The site on this bacterial Hedgehog/Intein (Hint) domain poses a mixed chemical problem. A loop rich in aspartates and exposed backbone lies beside aromatic and aliphatic side chains, so an antibody must cover oily surface while replacing the hydrogen bonds that polar groups make with water.

Target: MPDPITHYTPDSSSPAGDFFSVTPDDDTDLSIYCRALYIGTTGDLALISVGGTTVTFRNVAAGSILPVRASRVLDTGTTATDIVALW

Starting antibody Fv: VH: QVHLVQSGAEVKKPGASVKVSCKASGYTFTGYLMHWVRQAPGQRLEWMGWIMSNSGLTRYSQKFQDRVTITRDTSASTAYMELSSLRSEDTAVYYCALVRLQMTSDDSAIWGQGTMVTVSS VL: DIVMTQSPDSLAVSLGERATINCKSSQNLDEDFLSAFARAWYQQKPGQPPKLLFYWADRRVSGVPDRFSGSGSGTDFTLTISSLQAEDVAVYYCHQSVNLPWTFGGGTKVEIK

Predicted complex (target, then binder):
């Protein structure tokens, strides 16, 4: 089904147009930089930002949506699961 | 390693349509974008659009939006690009290229072998 | 559309010498929101599909020889081959995926002098 808002260039404040599940992995990059991450279970979330900075968000609550743009979701340091990239 | 095999060369008349297939092997079927890029003889590469493997969401270059349809068949691990209302300037090699949503430097982009489409009267 | 301008259009270099290919984008590419391929380089040999060499300007694809290097920021970025080998004869394309449509440079044909 076509997306009716494809006539506009999306920006970082636009609603997400699609989603994909993210498996934390120390060696993979996201090829699409998300607008946000949904975190399905409580835990720590280790990320590399699009700017290259590594940060661990501790004790992220289940069901949280973090409005961050990450290039990588690390396995080392991530205990949260059910991570979905919104993009 | 992922391997992409495209359908064979096509010769078409102006006004016809062409549908090129791109079959993937050696990958999980979800979690990628399939891009379509063409190259006319002696010209630069030209992006036509992509399809998201799991949702089927497509994005098209504005130049082709009225004439191109990109689809996929998840059960066959195959993507398709159909270009309608063909003109002589559509003569080109058409490539599919797979980019995983989570990629490594070893598996960052995989290209099919290309499909020559010749449009002549 | 973001226009990608490569220079030179062709380049003849002696074996073992340095080859330098420049790409200039019509818009600043440092503010990428969509893709890891914001500043990419492809190598294409006759009769073959393109082969990705670098993404994010300087992130080398596995198996790409050390003599290839990518650099640059903003609107200007460069592919350098420090010591040209016979197998490096190809057309090289720059590529941006910051905005749709994703666009490529016009190519630089590298030959042995």
């Amino acid at each position: 089904m076509p997306d009716p808002i494809t006539h506009y260039t999306p920006d970082s404040s636009s609603p997400a147009g699609d989603f994909f599940s993210v498996t934390p992995d120390d060696d993979t990059d996201l090829s699409i930089y998300c607008r946000a991450l949904y975190i399905g279970t409580t835990g720590d979330l280790a990320l590399i930002s699009v700017g290259g900075t590594t940060v661990t968000f501790r004790n992220v609550a289940a069901g949280s949506i973090l409005p961050v743009r990450a290039s990588r979701v690390l396995d080392t340091g991530t205990t949260a699961t059910d991570i979905v990239a919104l993009w | 390693q992922v391997h992409l095999v495209q359908s064979g060369a096509e010769v078409k008349k102006p006004g016809a349509s062409v549908k090129v297939s791109c079959k993937a092997s050696g990958y999980t079927f979800t979690g990628y974008l399939m891009h379509w890029v063409r190259q006319a003889p002696g010209q630069r590469l030209e992006w036509m659009g992509w399809i998201m493997s799991n949702s089927g969401l497509t994005r098209y270059s504005q130049k082709f939006q009225d004439r191109v349809t990109i689809t996929r068949d998840t059960s066959a691990s195959t993507a398709y690009m159909e270009l309608s209302s063909l003109r002589s300037e559509d003569t080109a090699v058409y490539y599919c290229a797979l980019v995983r949503l989570q990629m490594t430097s070893d598996d960052s982009a995989i290209w099919g072998q290309g499909t020559m489409v010749t449009v002549s009267s | 559309d973001i226009v990608m301008t490569q220079s030179p259009d062709s380049l003849a270099v002696s074996l073992g010498e340095r080859a330098t290919i420049n790409c200039k984008s019509s818009q600043n590419l440092d503010e990428d929101f969509l893709s890891a391929f914001a500043r990419a380089w492809y190598q294409q040999k006759p009769g073959q599909p393109p082969k990705l060499l670098f993404y994010w300007a300087d992130r080398r694809v596995s198996g790409v020889p050390d003599r290839f290097s990518g650099s640059g920021s903003g609107t200007d970025f460069t592919l350098t081959i420090s010591s040209l080998q016979a197998e490096d004869v190809a057309v090289y394309y720059c590529h941006q995926s910051v905005n749709l449509p994703w666009t490529f440079g016009g190519g630089t044909k590298v030959e042995i002098k």

Every structure here is a model, and every gain, loss or tie is a computed estimate, not a measurement. H: and L: mark the binder's heavy and light chains, each numbered sequentially, and unprefixed residues are the target's.

At the start, CDR-H3 and CDR-L1 hydrogen-bond to the backbone of the D29–Y33 stretch, while CDR-H2 meets D18 and W87. Each candidate is built on the running best and compared with it.

## Candidate 1

The edits are H:L57→S + L:A36→R. H:L57 rests against D18, while L:A36 pairs backbones with S31 and touches Y33. Under these edits, predicted binding is better, and this becomes the running best.

H:S57 hydrogen-bonds to D18. L:R36 keeps the alanine's contacts and adds a salt bridge to D29, although L:Y55 loses its bond to that aspartate. Both edits give a carboxylate a polar partner, which plausibly explains the gain.

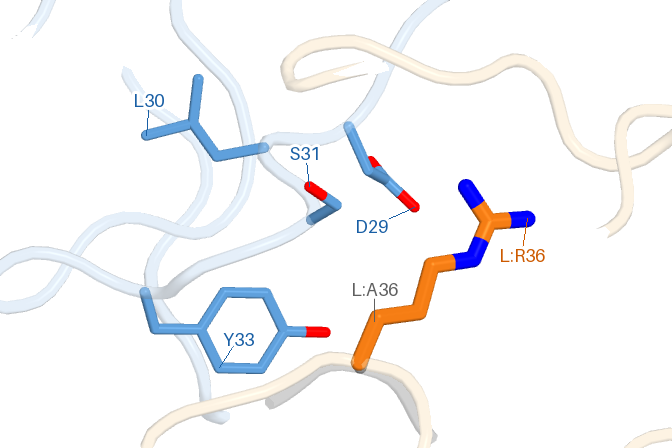
L:A36→R near D29, L30, S31 and Y33, with the old side chain gray, the new one orange and target residues blue. These views use one predicted model apiece and draw its polar contacts as dashes; a bond that most other predictions lack is treated as absent in the text.

## Candidate 2

In L:S35→Y + L:N99→S, the original serine only grazes S31–Y33, and the asparagine, in CDR-L3, lies against T9. The pair's predicted effect is a probable improvement, and both edits carry forward.

L:Y35 packs against I32, as does H:L101 again, while L:S99 eases away from T9. Better burial of the hydrophobic I32 is a likely reason, though neither edit is tested alone.

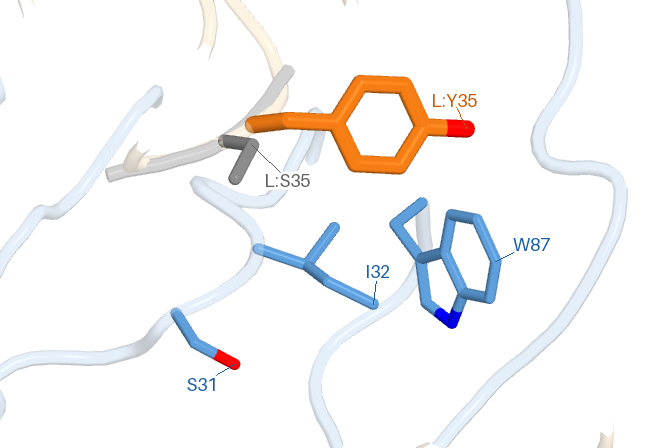
L:S35→Y beside S31, I32 and W87.

## Candidate 3

L:Y35→S + L:R36→A restores two starting residues, removing the tyrosine on I32 and the arginine on S31 and Y33. Applied to this binder, the reversal is predicted to be detrimental, so it is dropped.

The backbone bond to S31 survives, but side-chain packing on S31 and I32 fades. Together, the two larger residues appear to supply useful surface.

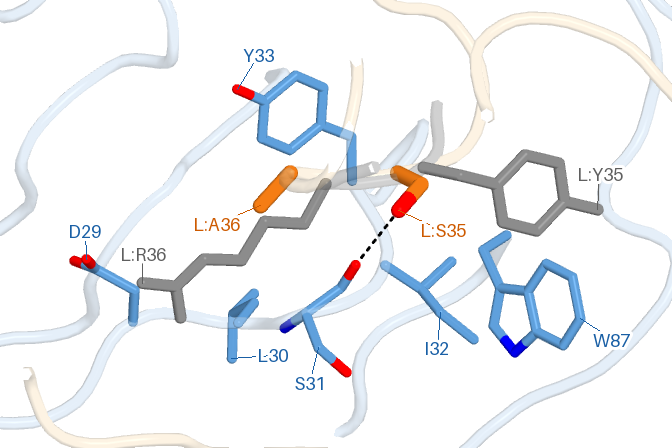
L:Y35→S + L:R36→A beside the D29–Y33 stretch and W87.

## Candidate 4

H:T104→Y + L:Y35→W + L:R36→K changes the same two CDR-L1 contacts and a threonine that skims D27 and T28. Under these edits, modelled binding is far worse, and the running best stands.

The antibody shifts position. H:Y104 lands on G52, neither L:W35 nor L:K36 holds a steady contact, and H:Q102 loses its bond to T28. The larger rings may not fit, and lysine lacks arginine's broad hydrogen-bonding head.

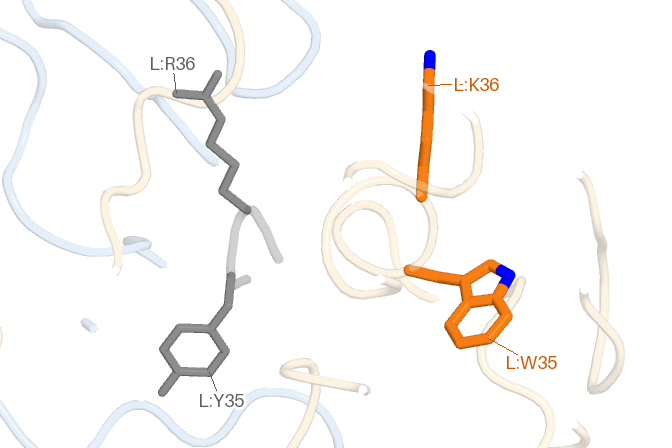
L:Y35→W + L:R36→K, with the old binder laid onto the new pose and no target residue near enough to draw.

## Candidate 5

In H:R59→L + L:L34→I, the arginine brushes G17, D18 and W87, and the leucine pairs backbones with Y33. The prediction is a probable wash, and neither edit is kept.

L:I34 preserves the backbone bond and reaches W87, while H:L59 only grazes T6. Elsewhere L:D32 gains a salt bridge to R69, but H:L101 loses a bond to S31 and L:Y35 leaves I32. Gains and losses seem to cancel.

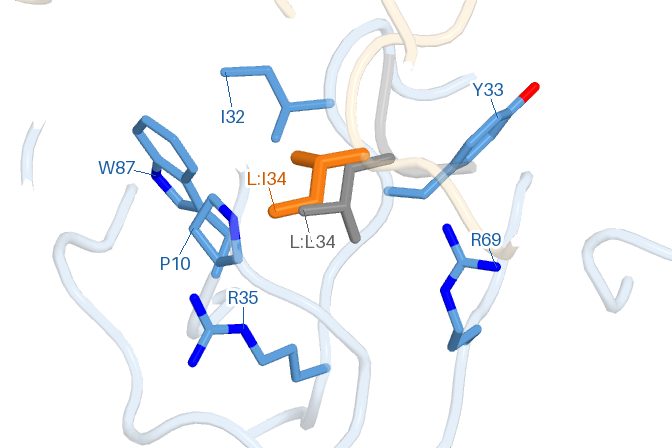
L:L34→I among target residues including I32, Y33, R35 and W87.

## Candidate 6

H:G31→N + H:S105→P replaces a CDR-H1 glycine with no steady contact and a CDR-H3 serine that just reaches D27. These edits are predicted to benefit binding, giving a new running best.

H:N31 hydrogen-bonds to the backbone of S21, and L:R36 gains a bond to S31, although CDR-H3 gives up some contacts with T28 and S31. H:P105 touches the target only lightly, so any help from it may come through stiffening the loop.

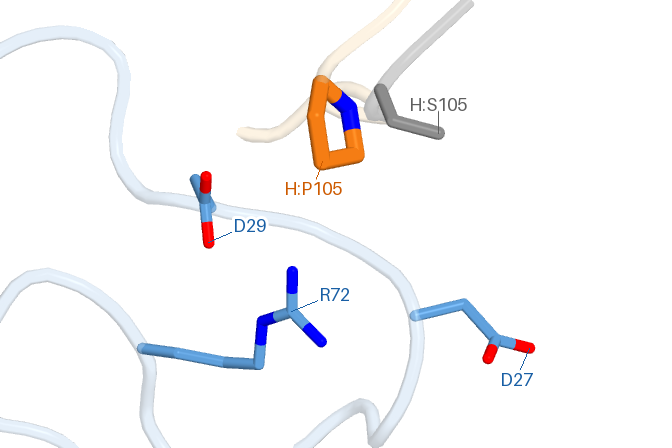
H:S105→P near D27, D29 and R72.

## Candidate 7

H:V99→I + H:L101→M alters CDR-H3. The valine hardly meets S31, whereas the leucine packs on F20 and I32 and pairs backbones with S31. Under these edits, predicted binding is far worse, and both are discarded.

The model finds no reliable placement, so there are no new contacts to read. Methionine is hydrophobic but unbranched and flexible, and may suit this spot less well than leucine. The extra bulk of H:I99 could also matter.

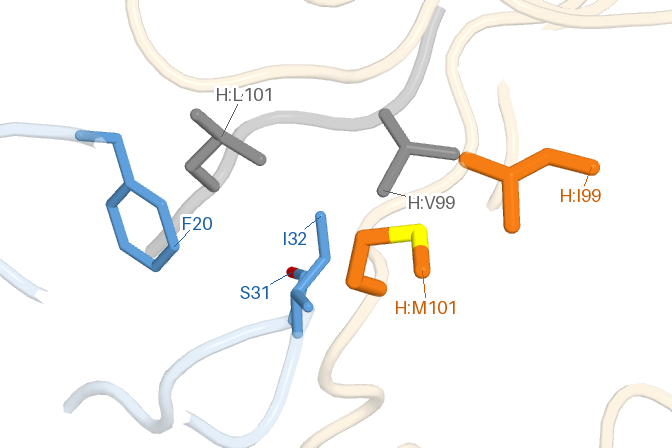
H:V99→I + H:L101→M laid onto the earlier pose, near F20, S31 and I32.

## Candidate 8

In H:M52→I + L:Y35→S, the methionine spans D18, F20 and W87, while the tyrosine by now only brushes S31. The computed verdict is a probable large impairment, leaving the running best unchanged.

H:I52 makes only glancing contacts, and the hydrogen bonds from H:S55 to D18 and from L:R36 to S31 disappear. Isoleucine probably lacks the reach for this aromatic patch, though losing the tyrosine may contribute.

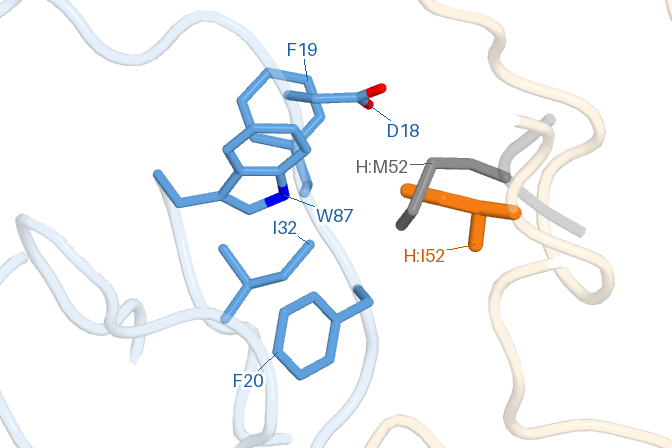
H:M52→I facing D18, F19, F20, I32 and W87.

## Candidate 9

The edits are H:V99→I + L:D32→N + L:F33→L. The valine skims S31 and the aspartate skims R69, while the phenylalanine packs on Y33 and bonds to R69 through its backbone. This set is predicted to be strongly detrimental and is not kept.

L:L33 retains the bond but loses the packing, and L:R36 loses its side-chain bond to S31. Removing a negative charge near R69 may add to the cost. H:I99 still allows a pose here, which points suspicion in candidate 7 toward the methionine.

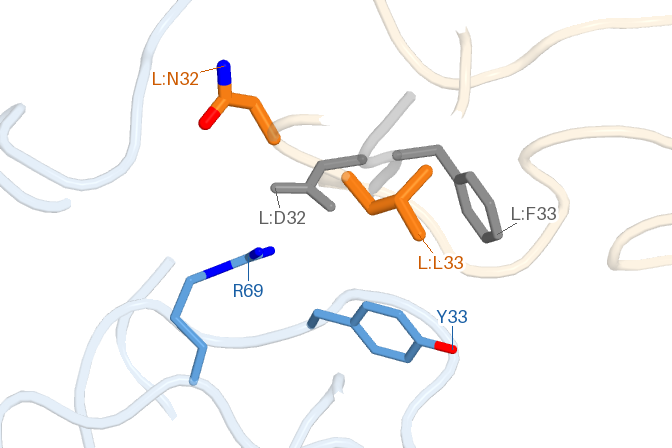
L:D32→N + L:F33→L near Y33 and R69.

## Candidate 10

H:L101→I + H:Q102→S changes the leucine on F20 and I32 and its neighbor, which lies against V22 and L30 and hydrogen-bonds to the T23 backbone. Under these edits, expected binding is far worse, so the running best remains.

No dependable pose emerges. Isoleucine branches closer to the backbone than leucine, and serine is probably too short to reach T23, so either edit could unseat the loop.

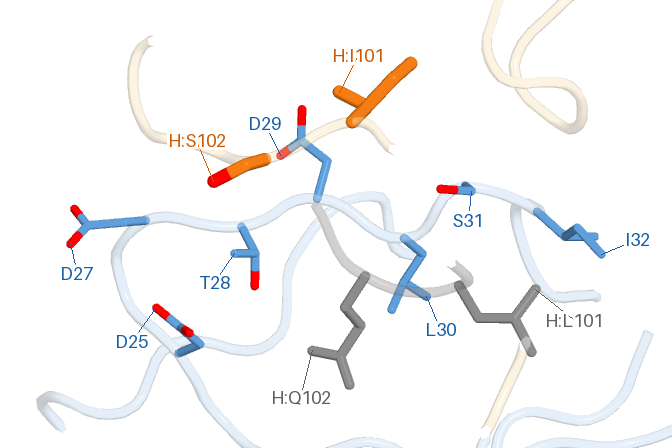
H:L101→I + H:Q102→S laid onto the earlier pose, beside D25 and the D27–I32 stretch.

## Candidate 11

In H:S55→I + H:R59→Y, the serine hydrogen-bonds to D18 and the arginine lightly touches W87. The predicted result is a probable impairment, and the pair is set aside.

H:I55 packs on F19 and H:Y59 on W87, but D18 loses a hydrogen-bond donor. The added hydrophobic contact apparently does not repay that loss.

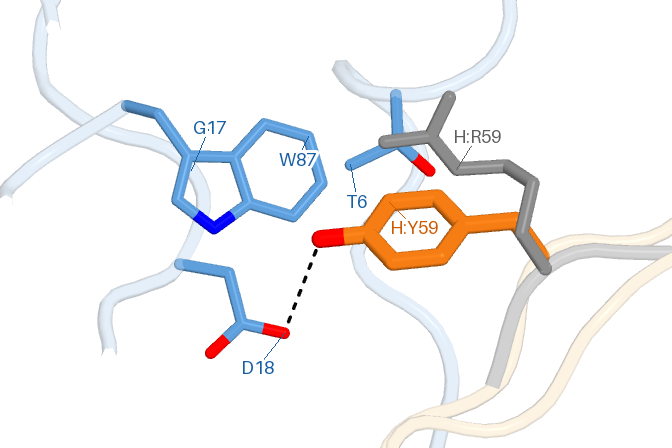
H:R59→Y near T6, G17, D18 and W87.

## Candidate 12

H:R100→Y + L:F33→L edits two residues that hydrogen-bond through their backbones, to S31 and R69 respectively. The phenylalanine also packs on Y33. These edits are predicted to be detrimental and are not carried forward.

Both bonds survive, L:L33 touches Y33 this time, and several contacts appear elsewhere. L:R36 again loses its side-chain bond to S31, but otherwise the contacts do little to explain the decline.

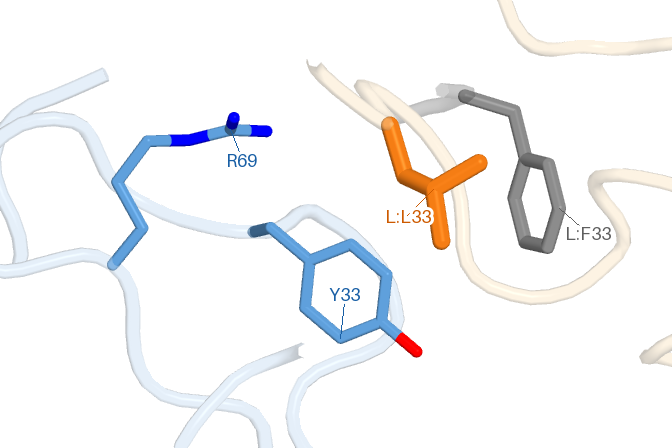
L:F33→L beside Y33 and R69.

## Candidate 13

H:M52→W + H:S55→K + L:L34→M changes the methionine on D18, F20 and W87, the serine bonded to D18, and the leucine paired with the Y33 backbone. Under these edits, predicted binding is far worse, and none is kept.

The antibody cannot be placed with confidence. Tryptophan and lysine may crowd CDR-H2 despite lysine's attractive charge for D18, but the three effects cannot be separated.

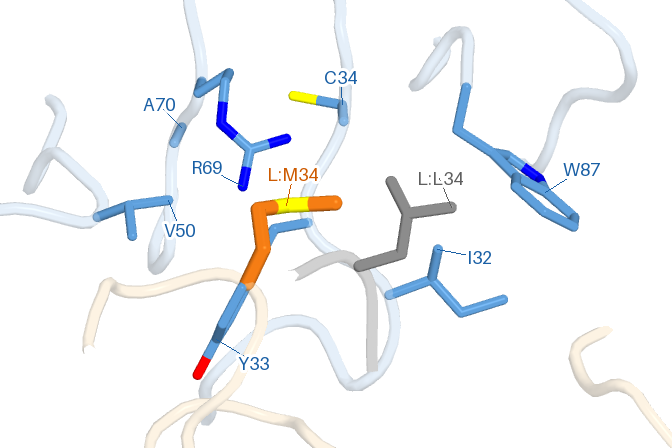
L:L34→M laid onto the earlier pose, among residues including I32, Y33, R69 and W87.

## Candidate 14

H:N54→G + H:L101→G removes two side chains, one skimming F19–S21 and the other seated on F20 and I32. The computed outcome is a probable large impairment, and the running best holds.

Again there is no trustworthy pose. Glycine would leave the hydrophobic contact unfilled and loosen both loops. All three candidates replacing H:L101 lose the pose, suggesting a need for leucine's shape, although each carries a second edit.

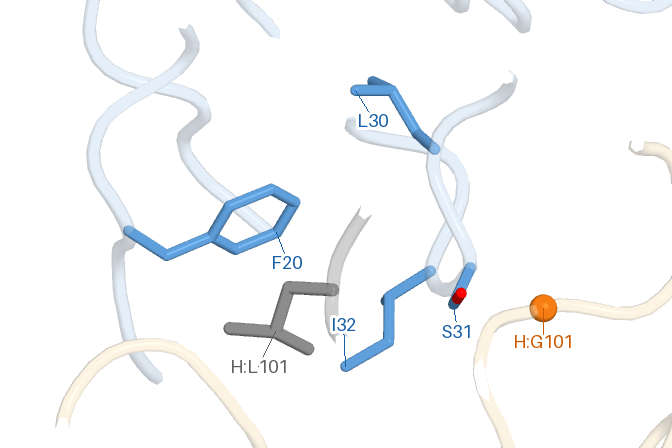
H:L101→G laid onto the earlier pose, near F20, L30, S31 and I32.

## Candidate 15

In H:T104→P + H:A109→P + L:R59→K, the threonine grazes D27 and T28, and the other two residues have no steady contact. This set is predicted to be beneficial and becomes the running best.

H:P104 packs on T28 and L:W56 gains V50, while H:P109 and L:K59 still make no steady contact. The prolines may hold CDR-H3 closer to its bound shape, though no edit can claim the gain alone.

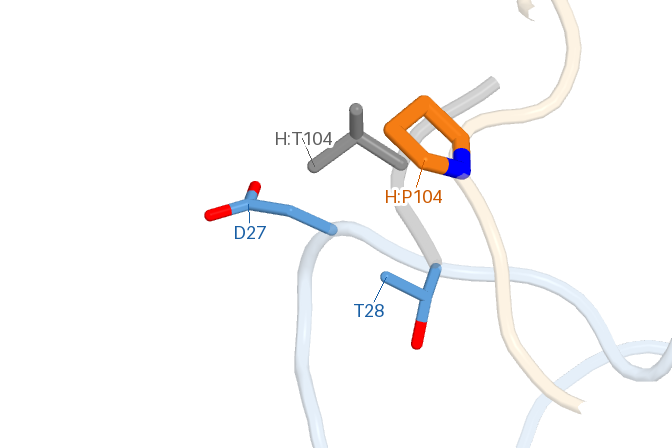
H:T104→P beside D27 and T28.

## What the target wants

Candidate 15 is the best design overall, with a confidently modelled interface and far better predicted binding than the start. It accumulates the edits of candidates 1, 2, 6 and 15.

Final design: VH: QVHLVQSGAEVKKPGASVKVSCKASGYTFTNYLMHWVRQAPGQRLEWMGWIMSNSGSTRYSQKFQDRVTITRDTSASTAYMELSSLRSEDTAVYYCALVRLQMPPDDSPIWGQGTMVTVSS VL: DIVMTQSPDSLAVSLGERATINCKSSQNLDEDFLYRFARAWYQQKPGQPPKLLFYWADKRVSGVPDRFSGSGSGTDFTLTISSLQAEDVAVYYCHQSVSLPWTFGGGTKVEIK

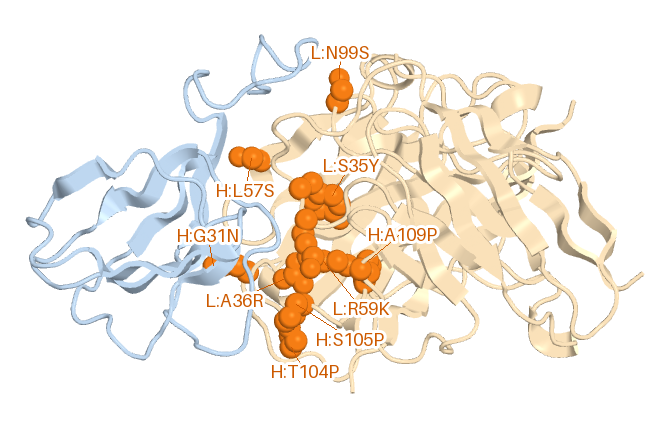
The whole final complex, with the target pale blue, the binder pale orange and side chains that differ from the start as orange spheres.

The predictions favor backbone pairing along D29–Y33, supplied by H:R100, H:L101, H:M103, L:L34 and L:R36. Around it they favor closely fitted side chains: leucine at H:101 for F20 and I32, methionine at H:52 for W87, and phenylalanine at L:33 for Y33.

For the polar groups, they favor serines at H:55 and H:57 for D18, glutamine at H:102 to reach the T23 backbone, and aspartate at L:32 opposite R69. Arginine at L:36 finishes bonded to the backbone of D29 and L30, so its value probably goes beyond charge. Prolines suit H:104 and H:105. H:N31 and L:Y35 arrive with predicted gains, but their early contacts do not persist.

The predictions argue against reshaping H:L101 or H:M52, trading a donor to D18 for hydrophobic bulk, or adding larger rings at H:104 and L:35. Because edits come in groups, these preferences are inferences, and even conservative swaps at the center of this interface deserve caution.